# Nanobody mutations at a HotDog domain surface

A protein surface made mostly of β-strands poses a mixed chemical problem: polar backbone groups and acidic side chains need partners to replace water, while neighboring nonpolar groups need to be covered. Here such a surface belonged to an acyl-CoA thioesterase-like N-terminal HotDog domain-containing protein from Henriciella mobilis, and the binder was a 125-residue nanobody. No experimental measurements were used, and all structures and binding effects were predicted by computation.

Target sequence: MTDTAAPASIFPAINYASPGNGTATLPDASDELLAALMVQGLRSLANSIAGDRAAHTVSVSLDMTGAAFLGGEVAIQTEVDRQTRTLAFMNGSLSCGGKVLLKATAIFRLADKA

Starting nanobody sequence: QVQLQESGGGLVQAGGSLRLSCAASGRNFEYHSVGWFRQAPGKEREFVAAIKGVTGSTKYVDSVKGRFTISRDNSKNTVYLEMNSLKPEDTAVYYCGALGIPRKDLVTEELYDYWGQGTQVTVSS

Residues were numbered sequentially along each chain, without an antibody numbering scheme. In the starting model, CDR1 residues N28 and Y31 rested on target A17, and K52 of CDR2 formed a salt bridge with target E79. In CDR3, I101 touched target P19, L45 and I49, while residues 102 to 104 lay along the target strand running from T78 to Q83. Each mutant was made from, and compared with, the best design up to that point, called the template.

## 1. P102->F + R103->T

P102->F + R103->T gave a far poorer predicted binder. In the template, P102 lay against target L45, T78 and E79 and shared a backbone hydrogen bond with V80, while R103 hydrogen-bonded to target Q83. The mutant could not be placed reliably on the target. A bulky ring replacing proline may have disturbed the loop, but the two mutations could not be separated.

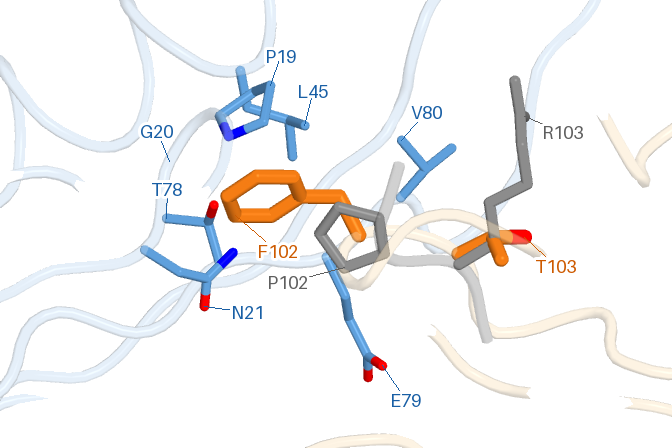
P102->F + R103->T overlaid on the template's pose near target L45, T78, E79 and V80, with old side chains gray, new ones orange and target residues blue. In every panel, a dashed line is a polar contact in that particular model; only those that persist from model to model count as bonds in the text.

## 2. K104->Y

K104->Y alone greatly reduced predicted binding. This CDR3 lysine had made a backbone hydrogen bond with target V80 and rested against D81, and with tyrosine no dependable pose emerged. A flexible, positive side chain probably suited the neighboring aspartate better than a neutral aromatic ring.

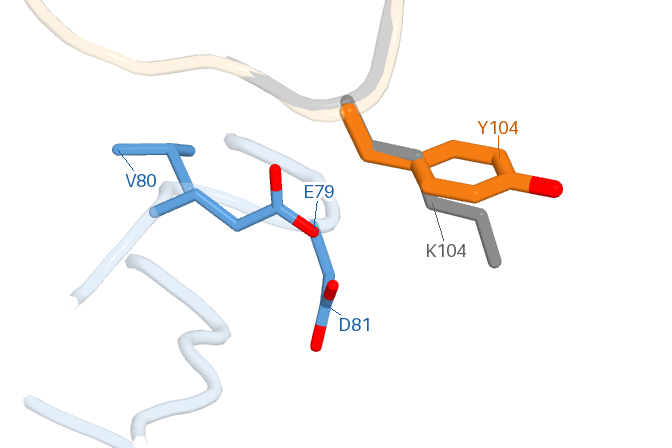
K104->Y beside target E79, V80 and D81.

## 3. N28->R + P102->S + R103->K

N28->R + P102->S + R103->K was far inferior by the score. N28 had hydrogen-bonded to the backbone of target A17, and the two CDR3 residues had engaged the strand around target V80. Serine gave up proline's rigidity, and lysine kept arginine's charge with fewer hydrogen-bond donors, but the uncertain placement left the cause open.

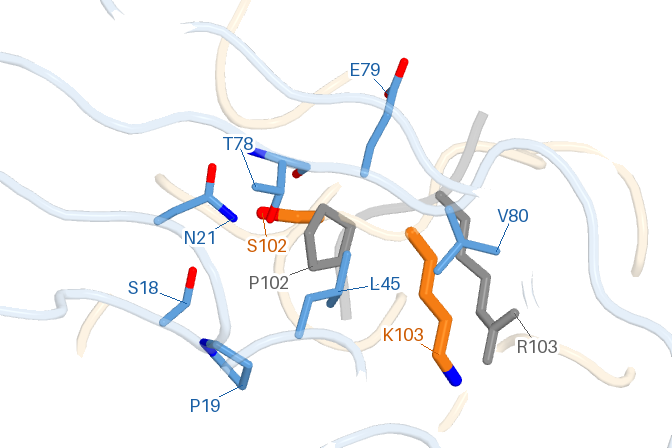
P102->S + R103->K overlaid on the template's pose near target L45, T78, E79 and V80.

## 4. K52->R + R103->W + K104->Y

K52->R + R103->W + K104->Y underperformed severely in silico. The mutations altered the partners of target E79, Q83 and D81, respectively, and no convincing complex was obtained. Since K104->Y had been very damaging alone, little could be learned about the other two.

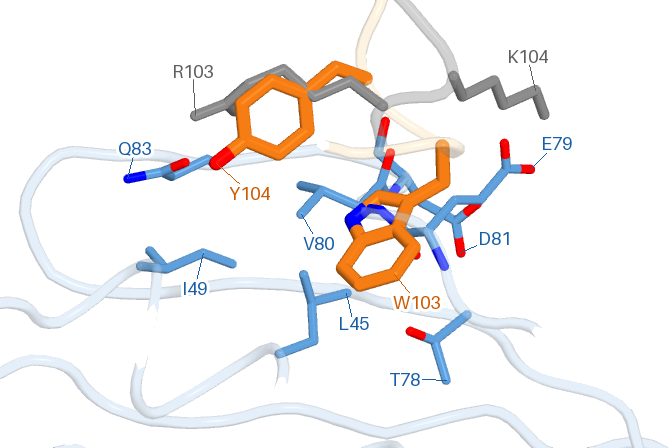
K104->Y + R103->W overlaid on the template's pose near target E79, V80, D81 and Q83.

## 5. K52->D + L99->R + R103->Y

K52->D + L99->R + R103->Y was predicted to weaken binding drastically, and its pose was unresolved. Aspartate put a negative charge where K52 had paired with target E79, making repulsion a plausible cause. However, the partner of target Q83 was also replaced, as was L99, a CDR3 residue with no consistent target contact.

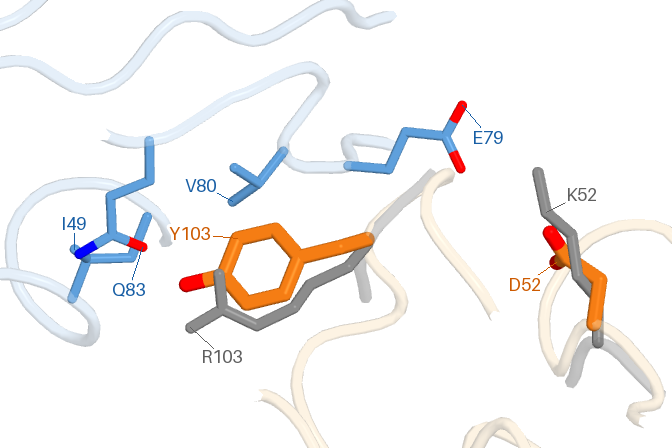
R103->Y + K52->D overlaid on the template's pose near target I49, E79, V80 and Q83.

## 6. V54->E + P102->L

With V54->E + P102->L, predicted binding fell sharply. V54 in CDR2 had only grazed target Q77, whereas P102 had sat against target L45, T78 and E79. No trustworthy pose remained to show whether the added negative charge near an acidic strand or the branched leucine was responsible.

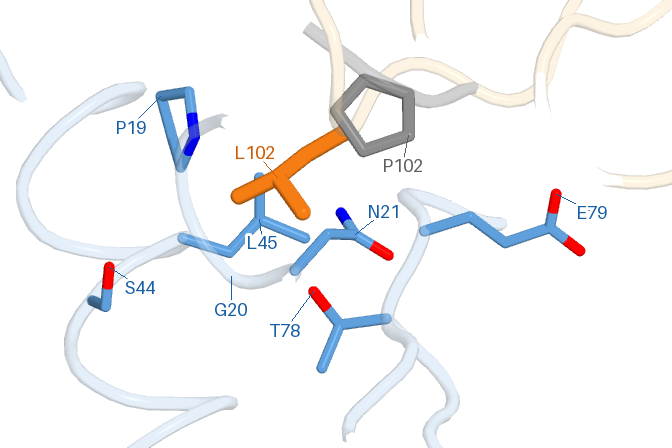
P102->L overlaid on the template's pose near target P19, L45, T78 and E79.

## 7. P102->S + R103->K + K104->W

P102->S + R103->K + K104->W produced a much poorer predicted binder. Three consecutive strand-contacting residues changed, including both backbone partners of target V80, and the nanobody could no longer be positioned with certainty. The result was consistent with an aromatic ring being ill-suited beside target D81, although the other two mutations had also appeared in the much poorer mutant 3.

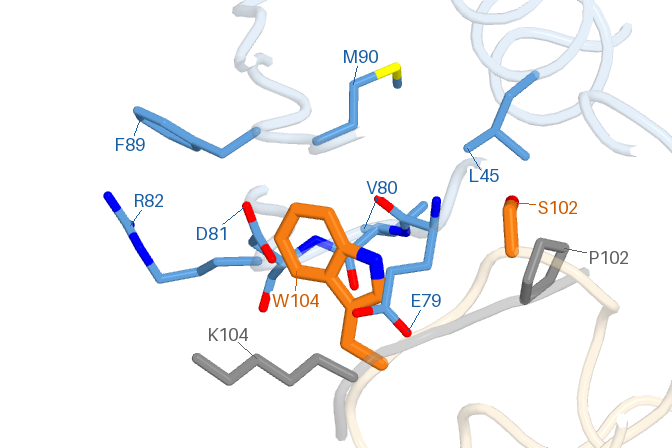
P102->S + K104->W overlaid on the template's pose near target L45, E79, V80 and D81.

## 8. Y31->K + V54->L

Y31->K + V54->L left predicted binding essentially unchanged. Y31 had packed against target A17, whereas K31 only brushed A17 and S18. Meanwhile, leucine at 54 reached target N21, in place of valine's marginal contact with Q77. A small loss and a small gain may have canceled, and the starting design remained the template.

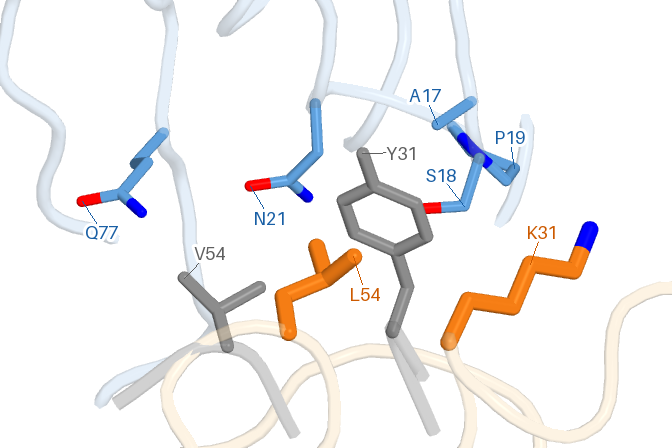
Y31->K + V54->L near target A17, S18, N21 and Q77.

## 9. N28->G

N28->G improved predicted binding. Asparagine had touched target A17 and hydrogen-bonded to its backbone, but glycine made no persistent target contact, so the contacts did not explain the gain. Glycine's conformational freedom may have let CDR1 settle more comfortably. This mutant became the template.

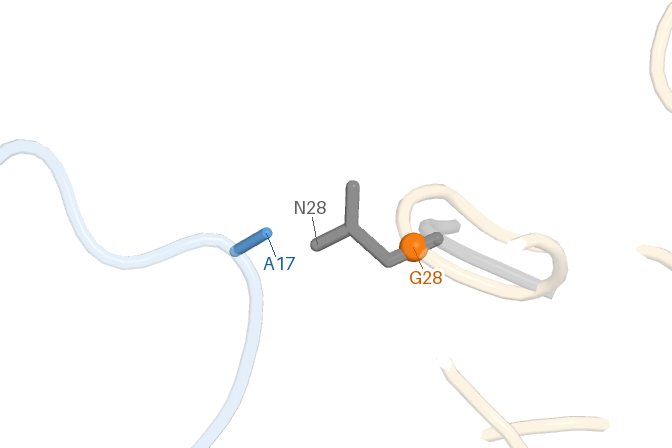
N28->G beside target A17.

## 10. V54->R + P102->E

V54->R + P102->E outperformed the template in silico. R54 packed against target Q77, as valine had in this template. E102 lost proline's contact with target L45 but kept the contact with E79 and the backbone hydrogen bond to V80, and binder R103 now also lay against V80.

Proline was therefore dispensable for the backbone pairing. Glutamate beside target E79 was not an obvious electrostatic match, and the added arginine may have offset its charge, although neither mutation was tested alone. Both were carried forward.

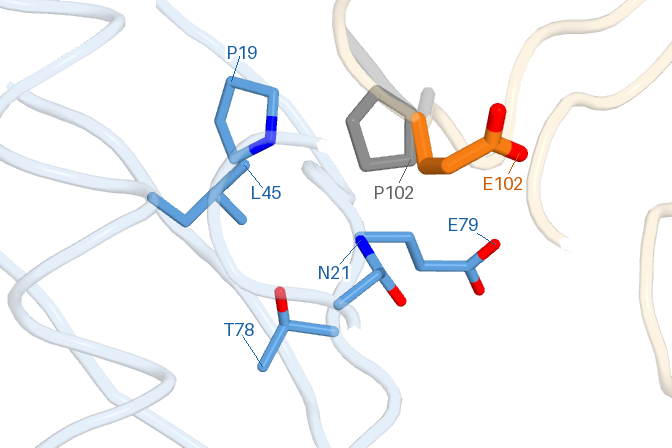
P102->E near target P19, N21, L45, T78 and E79.

## 11. K52->R + R103->T

Predicted binding was greatly reduced by K52->R + R103->T, which yielded no reliable pose. Arginine retained the positive charge that paired with target E79, but with different reach and geometry. The short threonine may have been unable to cover target V80 as R103 had. Each mutation had appeared in an earlier, much poorer mutant, but never alone.

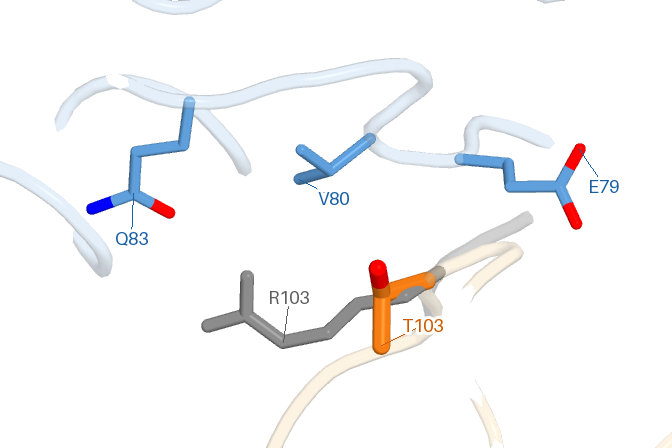
R103->T near target E79, V80 and Q83.

## 12. Y31->R + R103->D + K104->R

Y31->R + R103->D + K104->R scored as far inferior. The original residues had contacted target A17, V80 and Q83, and the mutant's placement was too uncertain to show what survived. Aspartate at 103 brought a short, negative side chain near target E79 and D81, a likely liability, though the two new arginines could also have contributed.

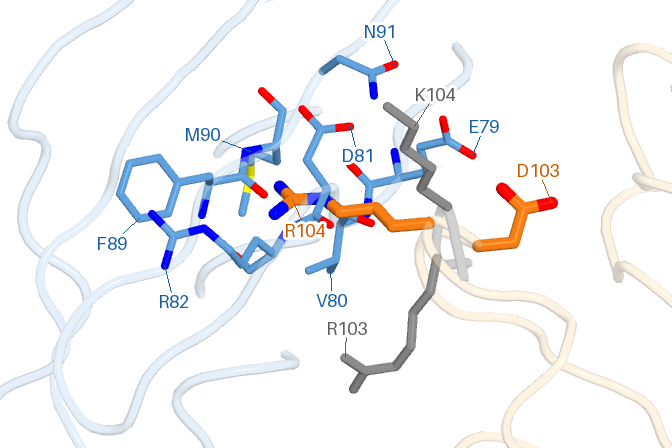
R103->D + K104->R overlaid on the template's pose near target E79, V80, D81 and R82.

## 13. T55->Q + E102->I

T55->Q + E102->I was a poorer predicted binder. Glutamine lost the faint contact that T55 in CDR2 had made with target Q77. I102 preserved both the packing on target E79 and the backbone bond to V80, and binder K104 even gained a salt bridge with target D81. The contacts thus offered little explanation for the decline, and the template was kept.

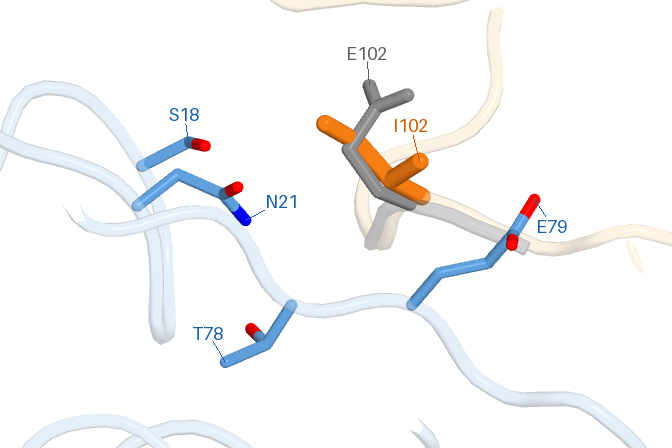
E102->I near target S18, N21, T78 and E79.

## 14. R27->K + Y31->F

R27->K + Y31->F was predicted to strengthen binding. Neither arginine nor lysine at CDR1 position 27 engaged the target steadily. Y31 had contacted only target A17, whereas F31 extended across A17, N21, G22 and T23. Without a hydroxyl to keep hydrated, the ring could plausibly lie closer against these small residues. The contacts pointed to F31, although it was not isolated, and both mutations entered the template.

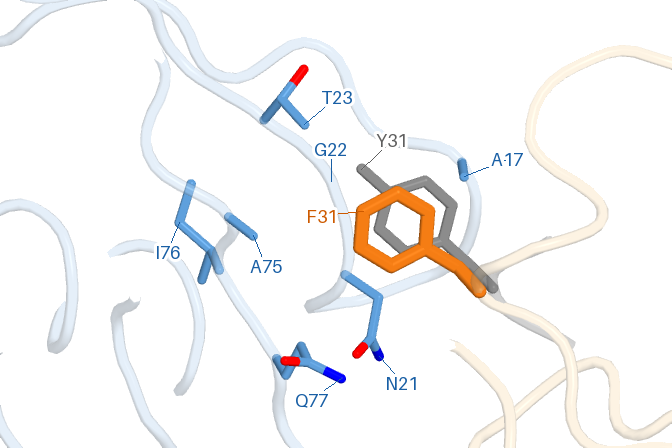
Y31->F near target A17, N21, G22 and T23.

## 15. F31->Y + R54->V

The double reversion F31->Y + R54->V underperformed in silico. Tyrosine retained target A17 and N21 but lost G22 and T23. Valine touched only target Q77, where arginine had by now also reached A75. The smaller footprint was consistent with a preference for F31 and R54, without showing which mattered more. Both stayed in the template.

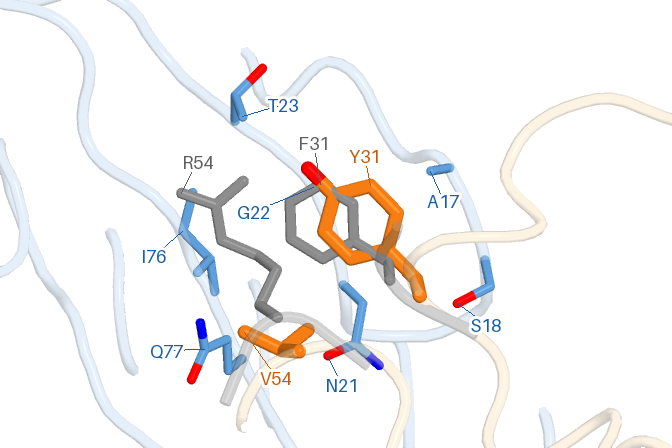
F31->Y + R54->V near target A17, N21, G22, T23 and Q77.

## 16. T55->L + R103->Y + E110->S

T55->L + R103->Y + E110->S was a better predicted binder. Y103 gave up arginine's hydrogen bond to target Q83 but still packed against V80, a nonpolar partner suited to a ring. L55, like threonine, only skimmed target Q77, and CDR3 position 110 had no stable target contact before or after. Elsewhere, binder F31 reached target A75, and binder G53 gained a backbone hydrogen bond to target Q77.

The gain may have reflected a closer overall fit and could not be assigned to one mutation. R103->Y had also been present in mutant 5, suggesting that the loss there arose from the accompanying mutations or the different template. All three mutations were retained.

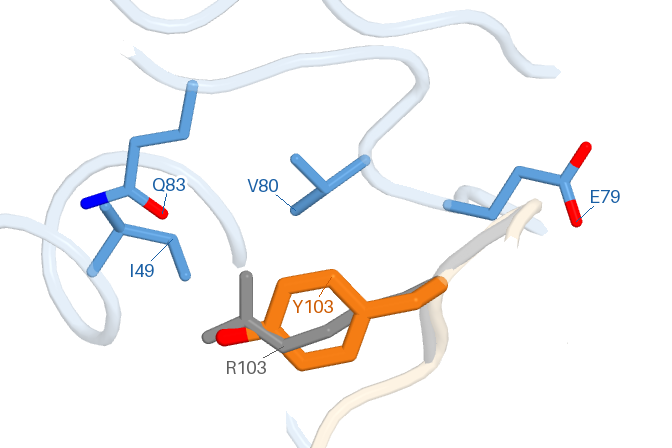
R103->Y near target I49, E79, V80 and Q83.

## Final design and preferences of the target

Mutant 16 was the best design overall, a far better predicted binder than the start, with a confidently modeled interface. It carried R27->K + N28->G + Y31->F + V54->R + T55->L + P102->E + R103->Y + E110->S.

Final nanobody sequence: QVQLQESGGGLVQAGGSLRLSCAASGKGFEFHSVGWFRQAPGKEREFVAAIKGRLGSTKYVDSVKGRFTISRDNSKNTVYLEMNSLKPEDTAVYYCGALGIEYKDLVTESLYDYWGQGTQVTVSS

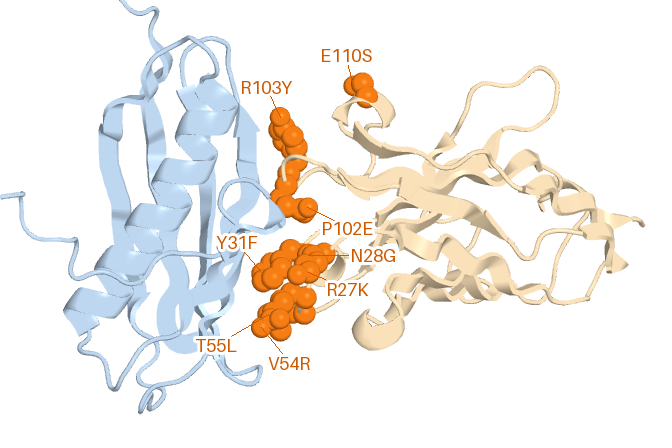
The final complex, with the target pale blue, the binder pale orange and side chains differing from the start shown as orange spheres.

The predictions favored a CDR3 that paired its backbone with target V80 through positions 102 and 104, with I101 against the helical target residue I49. Position 103 accepted arginine or tyrosine, both large enough to cover target V80, and its hydrogen bond to Q83 was dispensable. At 102, glutamate was favored in combination with R54, for reasons the contacts left unclear. Lysines at 52 and 104 suited target E79 and D81.

Beyond CDR3, the models favored phenylalanine at 31, spread over target A17, N21, G22, T23, A75 and Q77, together with glycine at 28. Target Q77 was further held by a backbone hydrogen bond from G53 and the long side chain of R54.

The clearest change to avoid was an aromatic residue at 104, where tyrosine alone greatly reduced predicted binding. The predictions also argued against replacing K52, placing threonine or aspartate at 103, or placing phenylalanine, leucine or serine at 102, although these changes were seen only in combination with others.